The target is a BAG domain-containing protein from Mesangiospermae.

Target sequence: MAGVKDMAKVVLLEDPASKERKLEQMKRDQGITKACEAIAGVRAEVSKLAEKVSALESAVREGKKVADKEFVVLTELLMVQLLKLDSIEAEGEAKVQRRIEVRRVQSFVENWTH

Starting nanobody, numbered sequentially like the target: QVQLVESGGGPVEAGGSLRLSCAASGRTPGPPVNAWFRQAPGKEREFLSVLGQSGDGTSIADSVKGRFTMSRDPAKITVYLQMNGLKPEDTAVYYCAALTIILKIGGGGPTFGADWGQGTQVTVSS

Co-folded model of the target and the binder:
């Protein structure tokens, strides 16, 4: 008794379209990874700036004179980091990480201008 | 918003020089921090230089230190990037940027406004 197989060949011809979707997903994933790496670089630089501000704040609490220019320069360097974050095209996880880092920089600016 | 227009790009031979200009127009909420960036094909946008609100504290990236100089003409509110000793590796689109910090009265942290020019192409032939 021979099987009937021709009606079972109603084939969703999605193999080429499925490959294209997978390739596009891989490109998006690579872009997200690269953006997250760039944001991590910014995070590292912001952390270095925060250490310098902490040192200045400690000096002020100890009664030492600290020139206003030193805070201005650090604020300008933070603004560079905001421009770097703004320049990063980000989606998915990278967009979340960028927003977190923007908020972190904004918190430093708020604390330093009080 | 500040509208920024870069100019002065173009082809140049290795070892040559170019002077890029960035003209600002429109209203700003205060004096901006100006910066230059570049983006080579297939690479991330790279910071080059910043000039602060007072004109003090120019910072320049190590990759171009000694070759590139940023300046401002106070009379014309024009920012410049002088590029000397150009190399094929300097081939990129060069962007001018401006950033302001907007402080809100009565609460909330500061916000920022970023403005970018459309870019000017620099192509250094070997």
């Amino acid at each position: 008794m021979a099987g009937v197989k021709d009606m079972a060949k109603v084939v969703l011809l999605e193999d080429p379209a499925s490959k294209e979707r997978k390739l596009e997903q891989m490109k998006r994933d690579q872009g997200i990874t690269k953006a997250c790496e760039a944001i991590a670089g910014v995070r590292a630089e912001v952390s270095k700036l925060a250490e310098k501000v902490s040192a200045l704040e400690s000096a002020v609490r100890e009664g030492k004179k600290v020139a206003d220019k030193e805070f201005v320069v650090l604020t300008e360097l933070l603004m560079v980091q905001l421009l770097k974050l703004d320049s990063i095209e980000a989606e998915g996880e990278a967009k979340v990480q960028r927003r977190i880092e923007v908020r972190r920089v904004q918190s430093f600016v708020e604390n330093w201008t009080h | 918003q500040v509208q920024l227009v870069e100019s002065g790009g173009g082809p140049v031979e290795a070892g040559g020089s170019l002077r890029l200009s960035c003209a600002a127009s429109g209203r700003t909420p205060g004096p901006p921090v100006n910066a230059w960036f570049r983006q080579a094909p297939g690479k991330e946008r790279e910071f080059l230089s910043v000039l602060g609100q007072s004109g003090d504290g120019t910072s320049i990236a190590d990759s171009v230190k000694g070759r590139f100089t940023m300046s401002r003409d106070p009379a014309k509110i024009t920012v410049y990037l002088q590029m000397n000793g150009l190399k094929p590796e300097d081939t990129a689109v060069y962007y001018c940027a401006a950033l302001t910090i907007i402080l809100k009265i009565g609460g909330g942290g500061p916000t920022f406004g970023a403005d970018w020019g459309q870019g000017t192409q620099v192509t250094v032939s070997s």

All structures and binding effects described here were computed, and none was measured.

### Design 1

With S59K in CDR2 and A98V, F112Y and A114N in CDR3, predicted binding was weaker than at the start. K59 rested against the target's L77, while V98 stayed marginal. Y112 kept its predecessor's contact with target L82, traded V102 for V109 and Q106, and hydrogen-bonded to the Q106 backbone. N114 replaced a nonpolar contact with target D86 by a hydrogen bond. These apparent gains did not explain the decline, and the starting nanobody remained the incumbent.

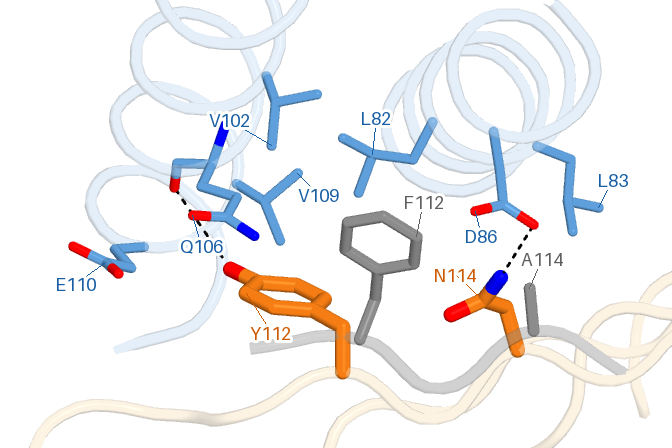
F112Y and A114N near target L82, D86 and Q106, with old side chains gray, new ones orange and target residues blue. Only one of the repeated predictions is pictured each time, with dashes for its possible hydrogen bonds; the text counts only contacts that most of the models share.

### Design 2

The CDR2 replacements G52A and S59D left predicted affinity about the same. Alanine's methyl group firmed up a faint contact with target E76, whereas D59 lost serine's light touch on L77. Neither was carried forward.

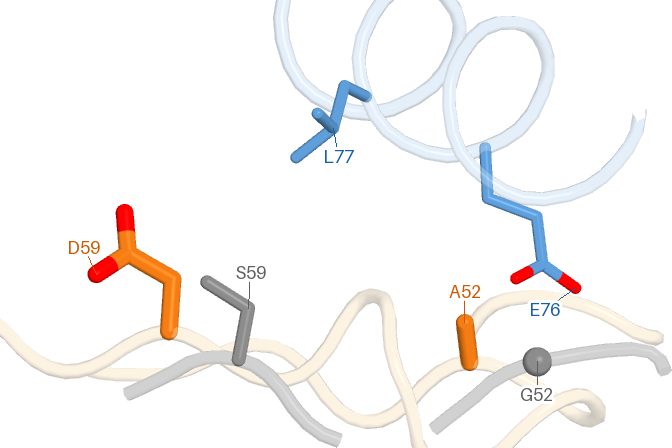
G52A and S59D with target E76 and L77.

### Design 3

Computed binding went up with G55T alone, also in CDR2. Neither glycine nor threonine contacted the target steadily, although binder V33 newly reached target E76. Threonine allows fewer backbone conformations, so it may have helped indirectly by steadying the loop. This became the incumbent.

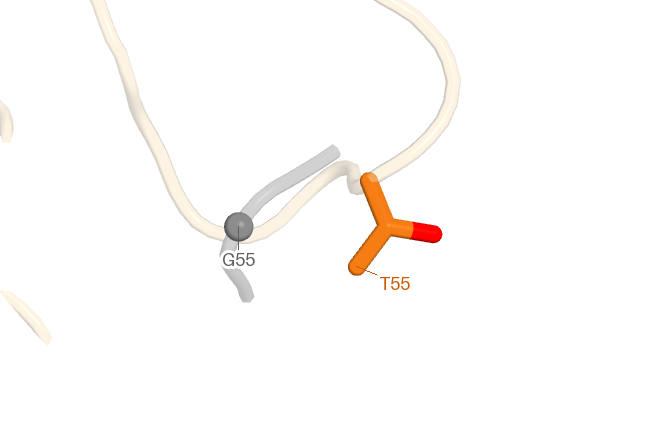
G55T, with the old binder laid onto the new pose and no target residue close enough to draw.

### Design 4

S54P in CDR2 and A97I in CDR3 made predicted binding much weaker. S54 had lain at the fringe of target K69, V73 and E76, and A97 against L83. The variant could not be placed reliably, so its contacts are unknown. Proline could have distorted the loop, or isoleucine could have crowded L83. The incumbent stayed.

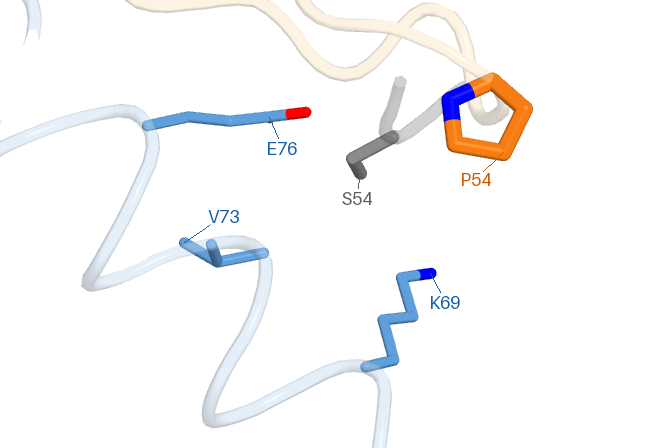
S54P near target K69, V73 and E76, with the variant laid onto the earlier design's pose.

### Design 5

A97V by itself gave far lower predicted affinity and was dropped. Valine still met the target's L83, but binder L99 lost contact with target L82. I infer that this spot at the base of CDR3 has little spare room, and that anything bigger than alanine disturbs the neighboring hydrophobic packing.

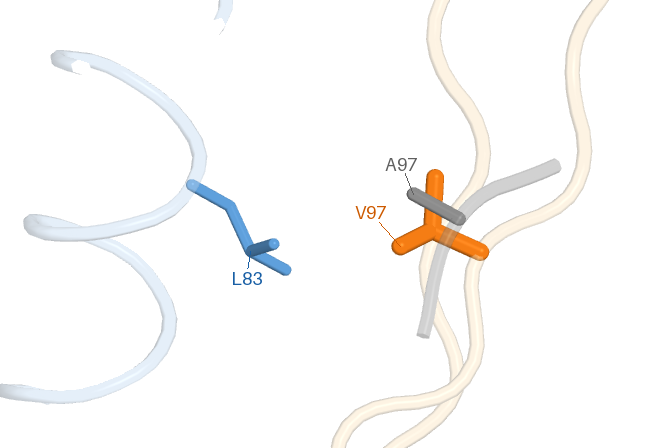
A97V beside target L83.

### Design 6

Computed binding fell sharply with D56S in CDR2 and A114D in CDR3. D56 had formed a salt bridge with target K69, which neutral serine cannot do. A114 had sat near target L83 and D86, where an aspartate risks charge repulsion. Either could have hurt, but no trustworthy pose emerged to check against. Both were discarded.

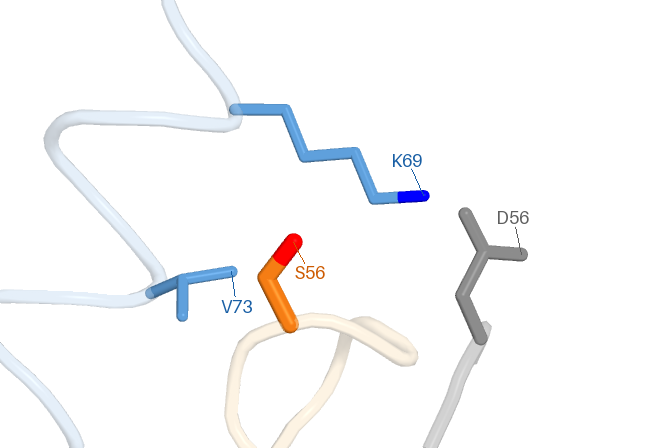
D56S near target K69 and V73, with the variant laid onto the earlier design's pose.

### Design 7

Pairing G52L in CDR2 with G109R in CDR3 made predicted binding much stronger. Where glycine had only grazed target E76, leucine lay against both E76 and L77, plausibly covering nonpolar surface that had been left bare. Binder S54 also gained a hydrogen bond to E76. R109, like the glycine before it, hardly reached target E110. The contacts pointed toward leucine, but the replacements were not separated, and both entered the new incumbent.

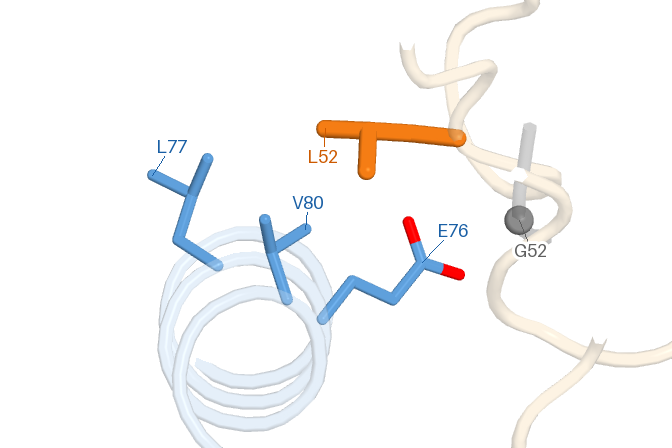
G52L with target E76, L77 and V80.

### Design 8

Predicted affinity was far lower after T100P in CDR3. Threonine had only brushed target M79, and proline made no steady contact. The pose shifted, however, and binder P32, V33 and F37 lost contacts with target M79, E76 and K84, respectively. Proline's constrained backbone and missing amide hydrogen probably did not suit this stretch of loop. The incumbent was kept.

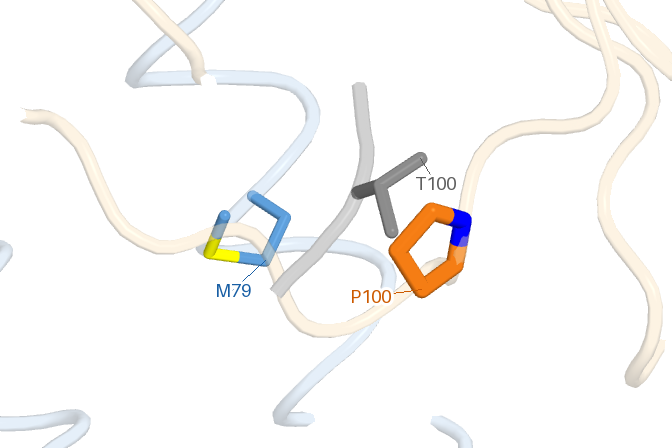
T100P beside target M79.

### Design 9

P32S in CDR1, together with I101L, P110K and T111V in CDR3, raised predicted affinity. S32 and L101 preserved contacts with target M79, while K110 held target E110 more loosely than proline had. T111 had made no steady contact, but V111 nestled against target L82 and V109 and formed a backbone hydrogen bond to E110. Binder R109 also bonded to the backbone of target V109. Exchanging threonine's hydroxyl for a methyl seems to suit this hydrophobic patch, though its share of the gain is unknown. All four passed into the incumbent.

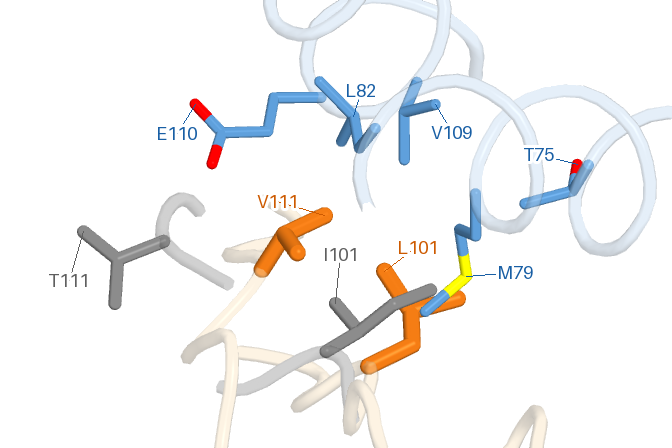
I101L and T111V with target T75, M79, L82, V109 and E110.

### Design 10

Combining S32F and V33Y in CDR1 with G107D and V111F in CDR3 sent computed binding far down. F32 lost target M79, Y33 added a hydrogen bond to E76, and D107 stayed off the target as glycine had. F111 kept L82 but gave up target V109 and E110 for D86 and V102. The pose moved, suggesting that the added aromatic bulk did not fit the original arrangement. Nothing was retained.

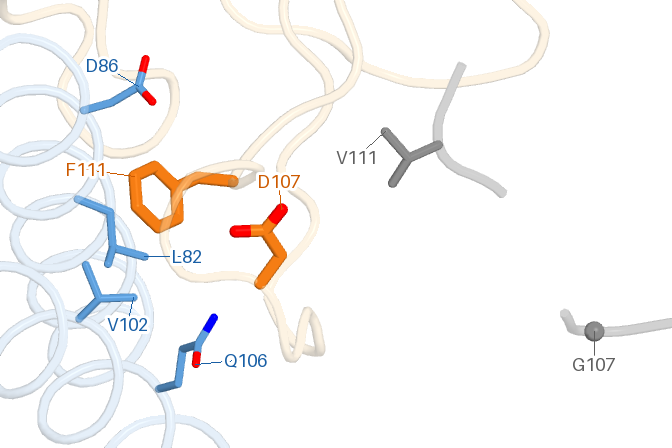
V111F and G107D with target L82, D86, V102 and Q106, the old binder laid onto the new pose.

### Design 11

Predicted binding was much weaker with L52G and V111P, so the incumbent stood. Glycine surrendered leucine's contact with target L77 and scarcely reached E76. P111 met only target V102, losing L82, V109 and the backbone bond to E110, which proline has no amide hydrogen to donate. Both sites lost contacts, so the blame cannot be divided.

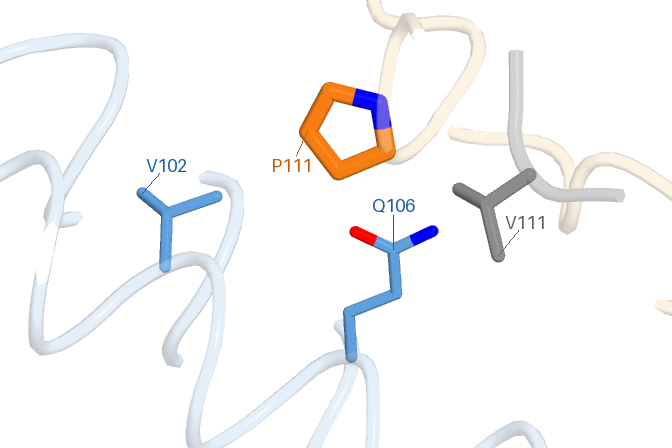
V111P with target V102 and Q106, the old binder laid onto the new pose.

### Design 12

S32N in CDR1 and L99N in CDR3 lowered predicted affinity greatly and were rejected. N32 had only a faint hold on target M79. L99 had sat among target M79, L82 and L83, and asparagine lost L82 while hydrogen-bonding to the M79 backbone. The pose shifted, and binder V111 let go of target V109 and E110. A polar amide was probably a poor match for so greasy a surface.

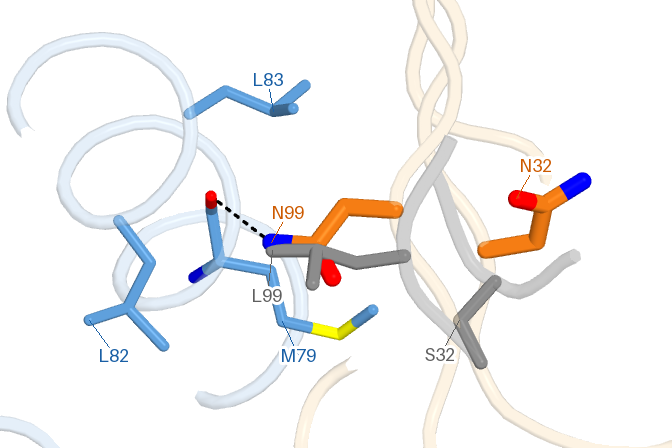
L99N and S32N with target M79, L82 and L83.

### Design 13

Computed binding was essentially unchanged by Q53A in CDR2. Glutamine and alanine both just skimmed target E76, suggesting that the longer side chain contributed little. The incumbent kept Q53.

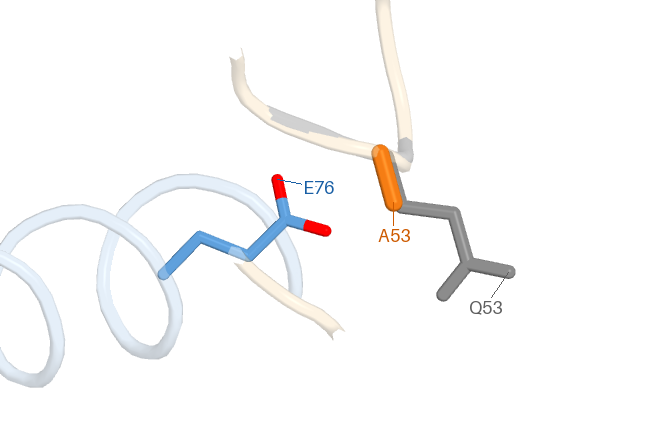
Q53A beside target E76.

### Design 14

S54R in CDR2, with L99F, L101I and A114V in CDR3, gave weaker predicted binding. R54 reached target V72 and kept the backbone bond to E76, but lost serine's side-chain bond. F99 met the same residues as leucine, I101 added target T113, and V114 added L83. Meanwhile, binder R109 and V111 lost their links to target V109 and E110, which may have outweighed the additions. The incumbent remained.

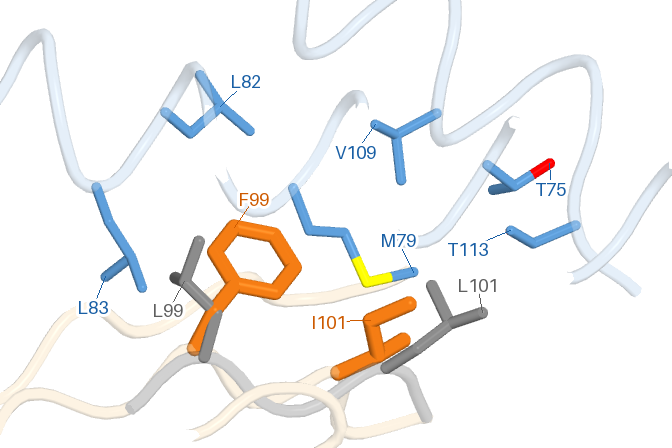
L99F and L101I with target T75, M79, L82, L83, V109 and T113.

### Design 15

On its own, L52P caused a large drop in computed binding and was set aside. Proline still touched target E76 but no longer L77. The pose changed, and binder S32 lost target M79 while R109 and V111 lost target V109. Leucine's reach, its backbone freedom, or both probably helped seat the whole nanobody.

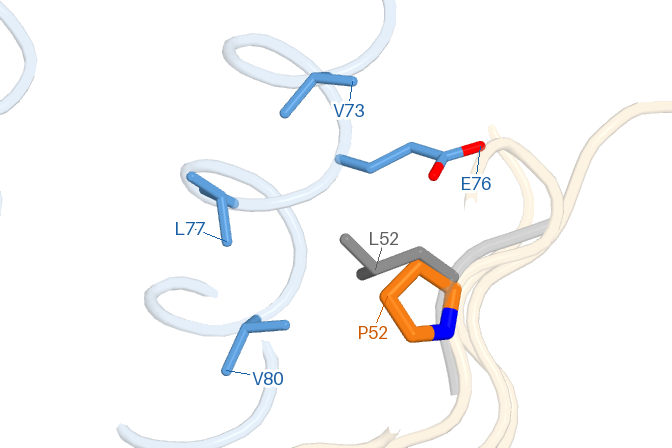
L52P with target V73, E76, L77 and V80.

### Design 16

Predicted affinity held roughly steady with G57S in CDR2 and T100S in CDR3, and neither was adopted. Position 57 stayed clear of the target, and S100 brushed target M79 as threonine had. That tolerance fits the idea that proline's problem at 100 lay in the backbone.

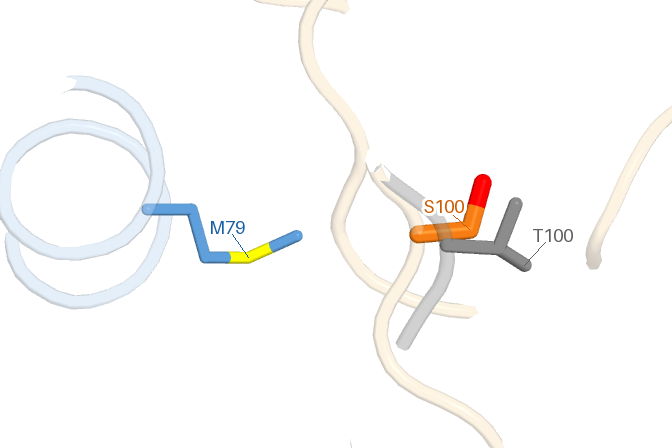
T100S beside target M79.

### Design 17

With V33T in CDR1 and A97L, L99V and V111L in CDR3, predicted binding was far weaker. T33 exchanged packing against target E76 and M79 for a hydrogen bond to E76. L97 still met target L83, and the shorter V99 lost L82. L111 kept valine's contacts and spread onto target M79 and Q106. Crowding at 97 would agree with design 5, though it was not isolated here. The incumbent was unchanged.

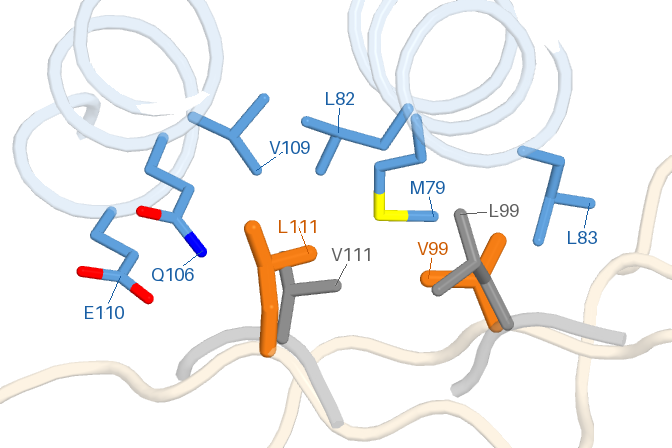
V111L and L99V with target M79, L82, L83, Q106, V109 and E110.

### Design 18

T55D in CDR2 plus L101V, G107A and A114V in CDR3 brought computed binding down steeply. D55 lost threonine's slight contact with target K69 and V73, V101 kept M79, A107 remained off the target, and V114 added L83. Binder R109 and V111 again lost target V109, but the local changes identified no clear cause. None was kept.

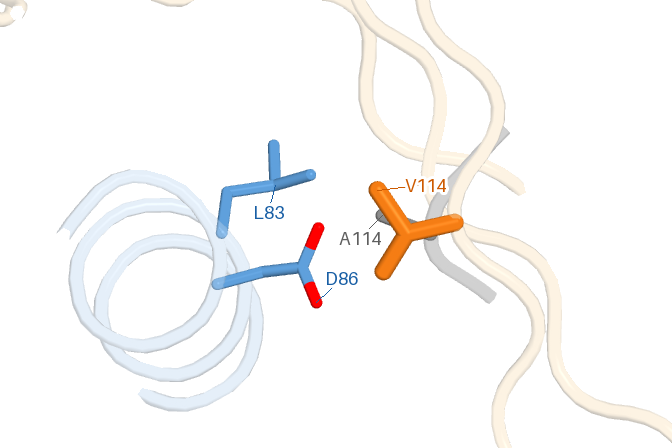
A114V with target L83 and D86.

### What the predictions favor

Design 9 was the best overall, with a confidently modelled interface and much stronger predicted binding than the start. It carried P32S, G52L, G55T, I101L, G109R, P110K and T111V.

Its sequence: QVQLVESGGGPVEAGGSLRLSCAASGRTPGPSVNAWFRQAPGKEREFLSVLLQSTDGTSIADSVKGRFTMSRDPAKITVYLQMNGLKPEDTAVYYCAALTLILKIGGGRKVFGADWGQGTQVTVSS

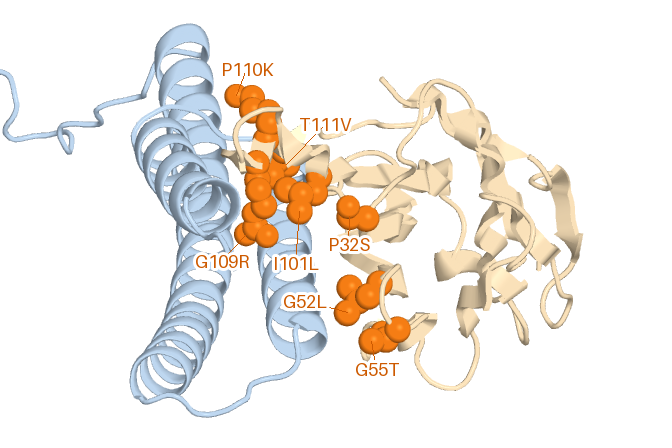
The final complex, with the target pale blue, the binder pale orange and side chains that differ from the start as orange spheres.

The predictions favor covering the target's helical patch of M79, V80, L82 and L83 with nonpolar side chains of modest size: valine at binder 33 and 50, leucine at 99 and 101, and only alanine at 97. Framework F37 and F47 extend that cover to target K84 and S87.

Around this core, they favor leucine at binder 52 against target E76 and L77, serine at 54 bonding to E76, and threonine at 55, apparently for an indirect effect. Valine at binder 111 fits target L82 and V109 with a backbone bond to E110. Binder R109 bonds to target T75 and the V109 backbone and leans on W112, while binder A114 and W116 meet target D86. Many of these preferences rest on grouped replacements.

The clearest things to avoid are enlarging A97 and putting proline at 52 or 100. With less certainty, the predictions also disfavor proline at 54 or 111, a polar residue at 99, aromatic bulk at 32, 33 and 111, and removing D56 or placing an acid at 114. Extra local contacts repeatedly failed to raise predicted affinity when existing ones were lost elsewhere.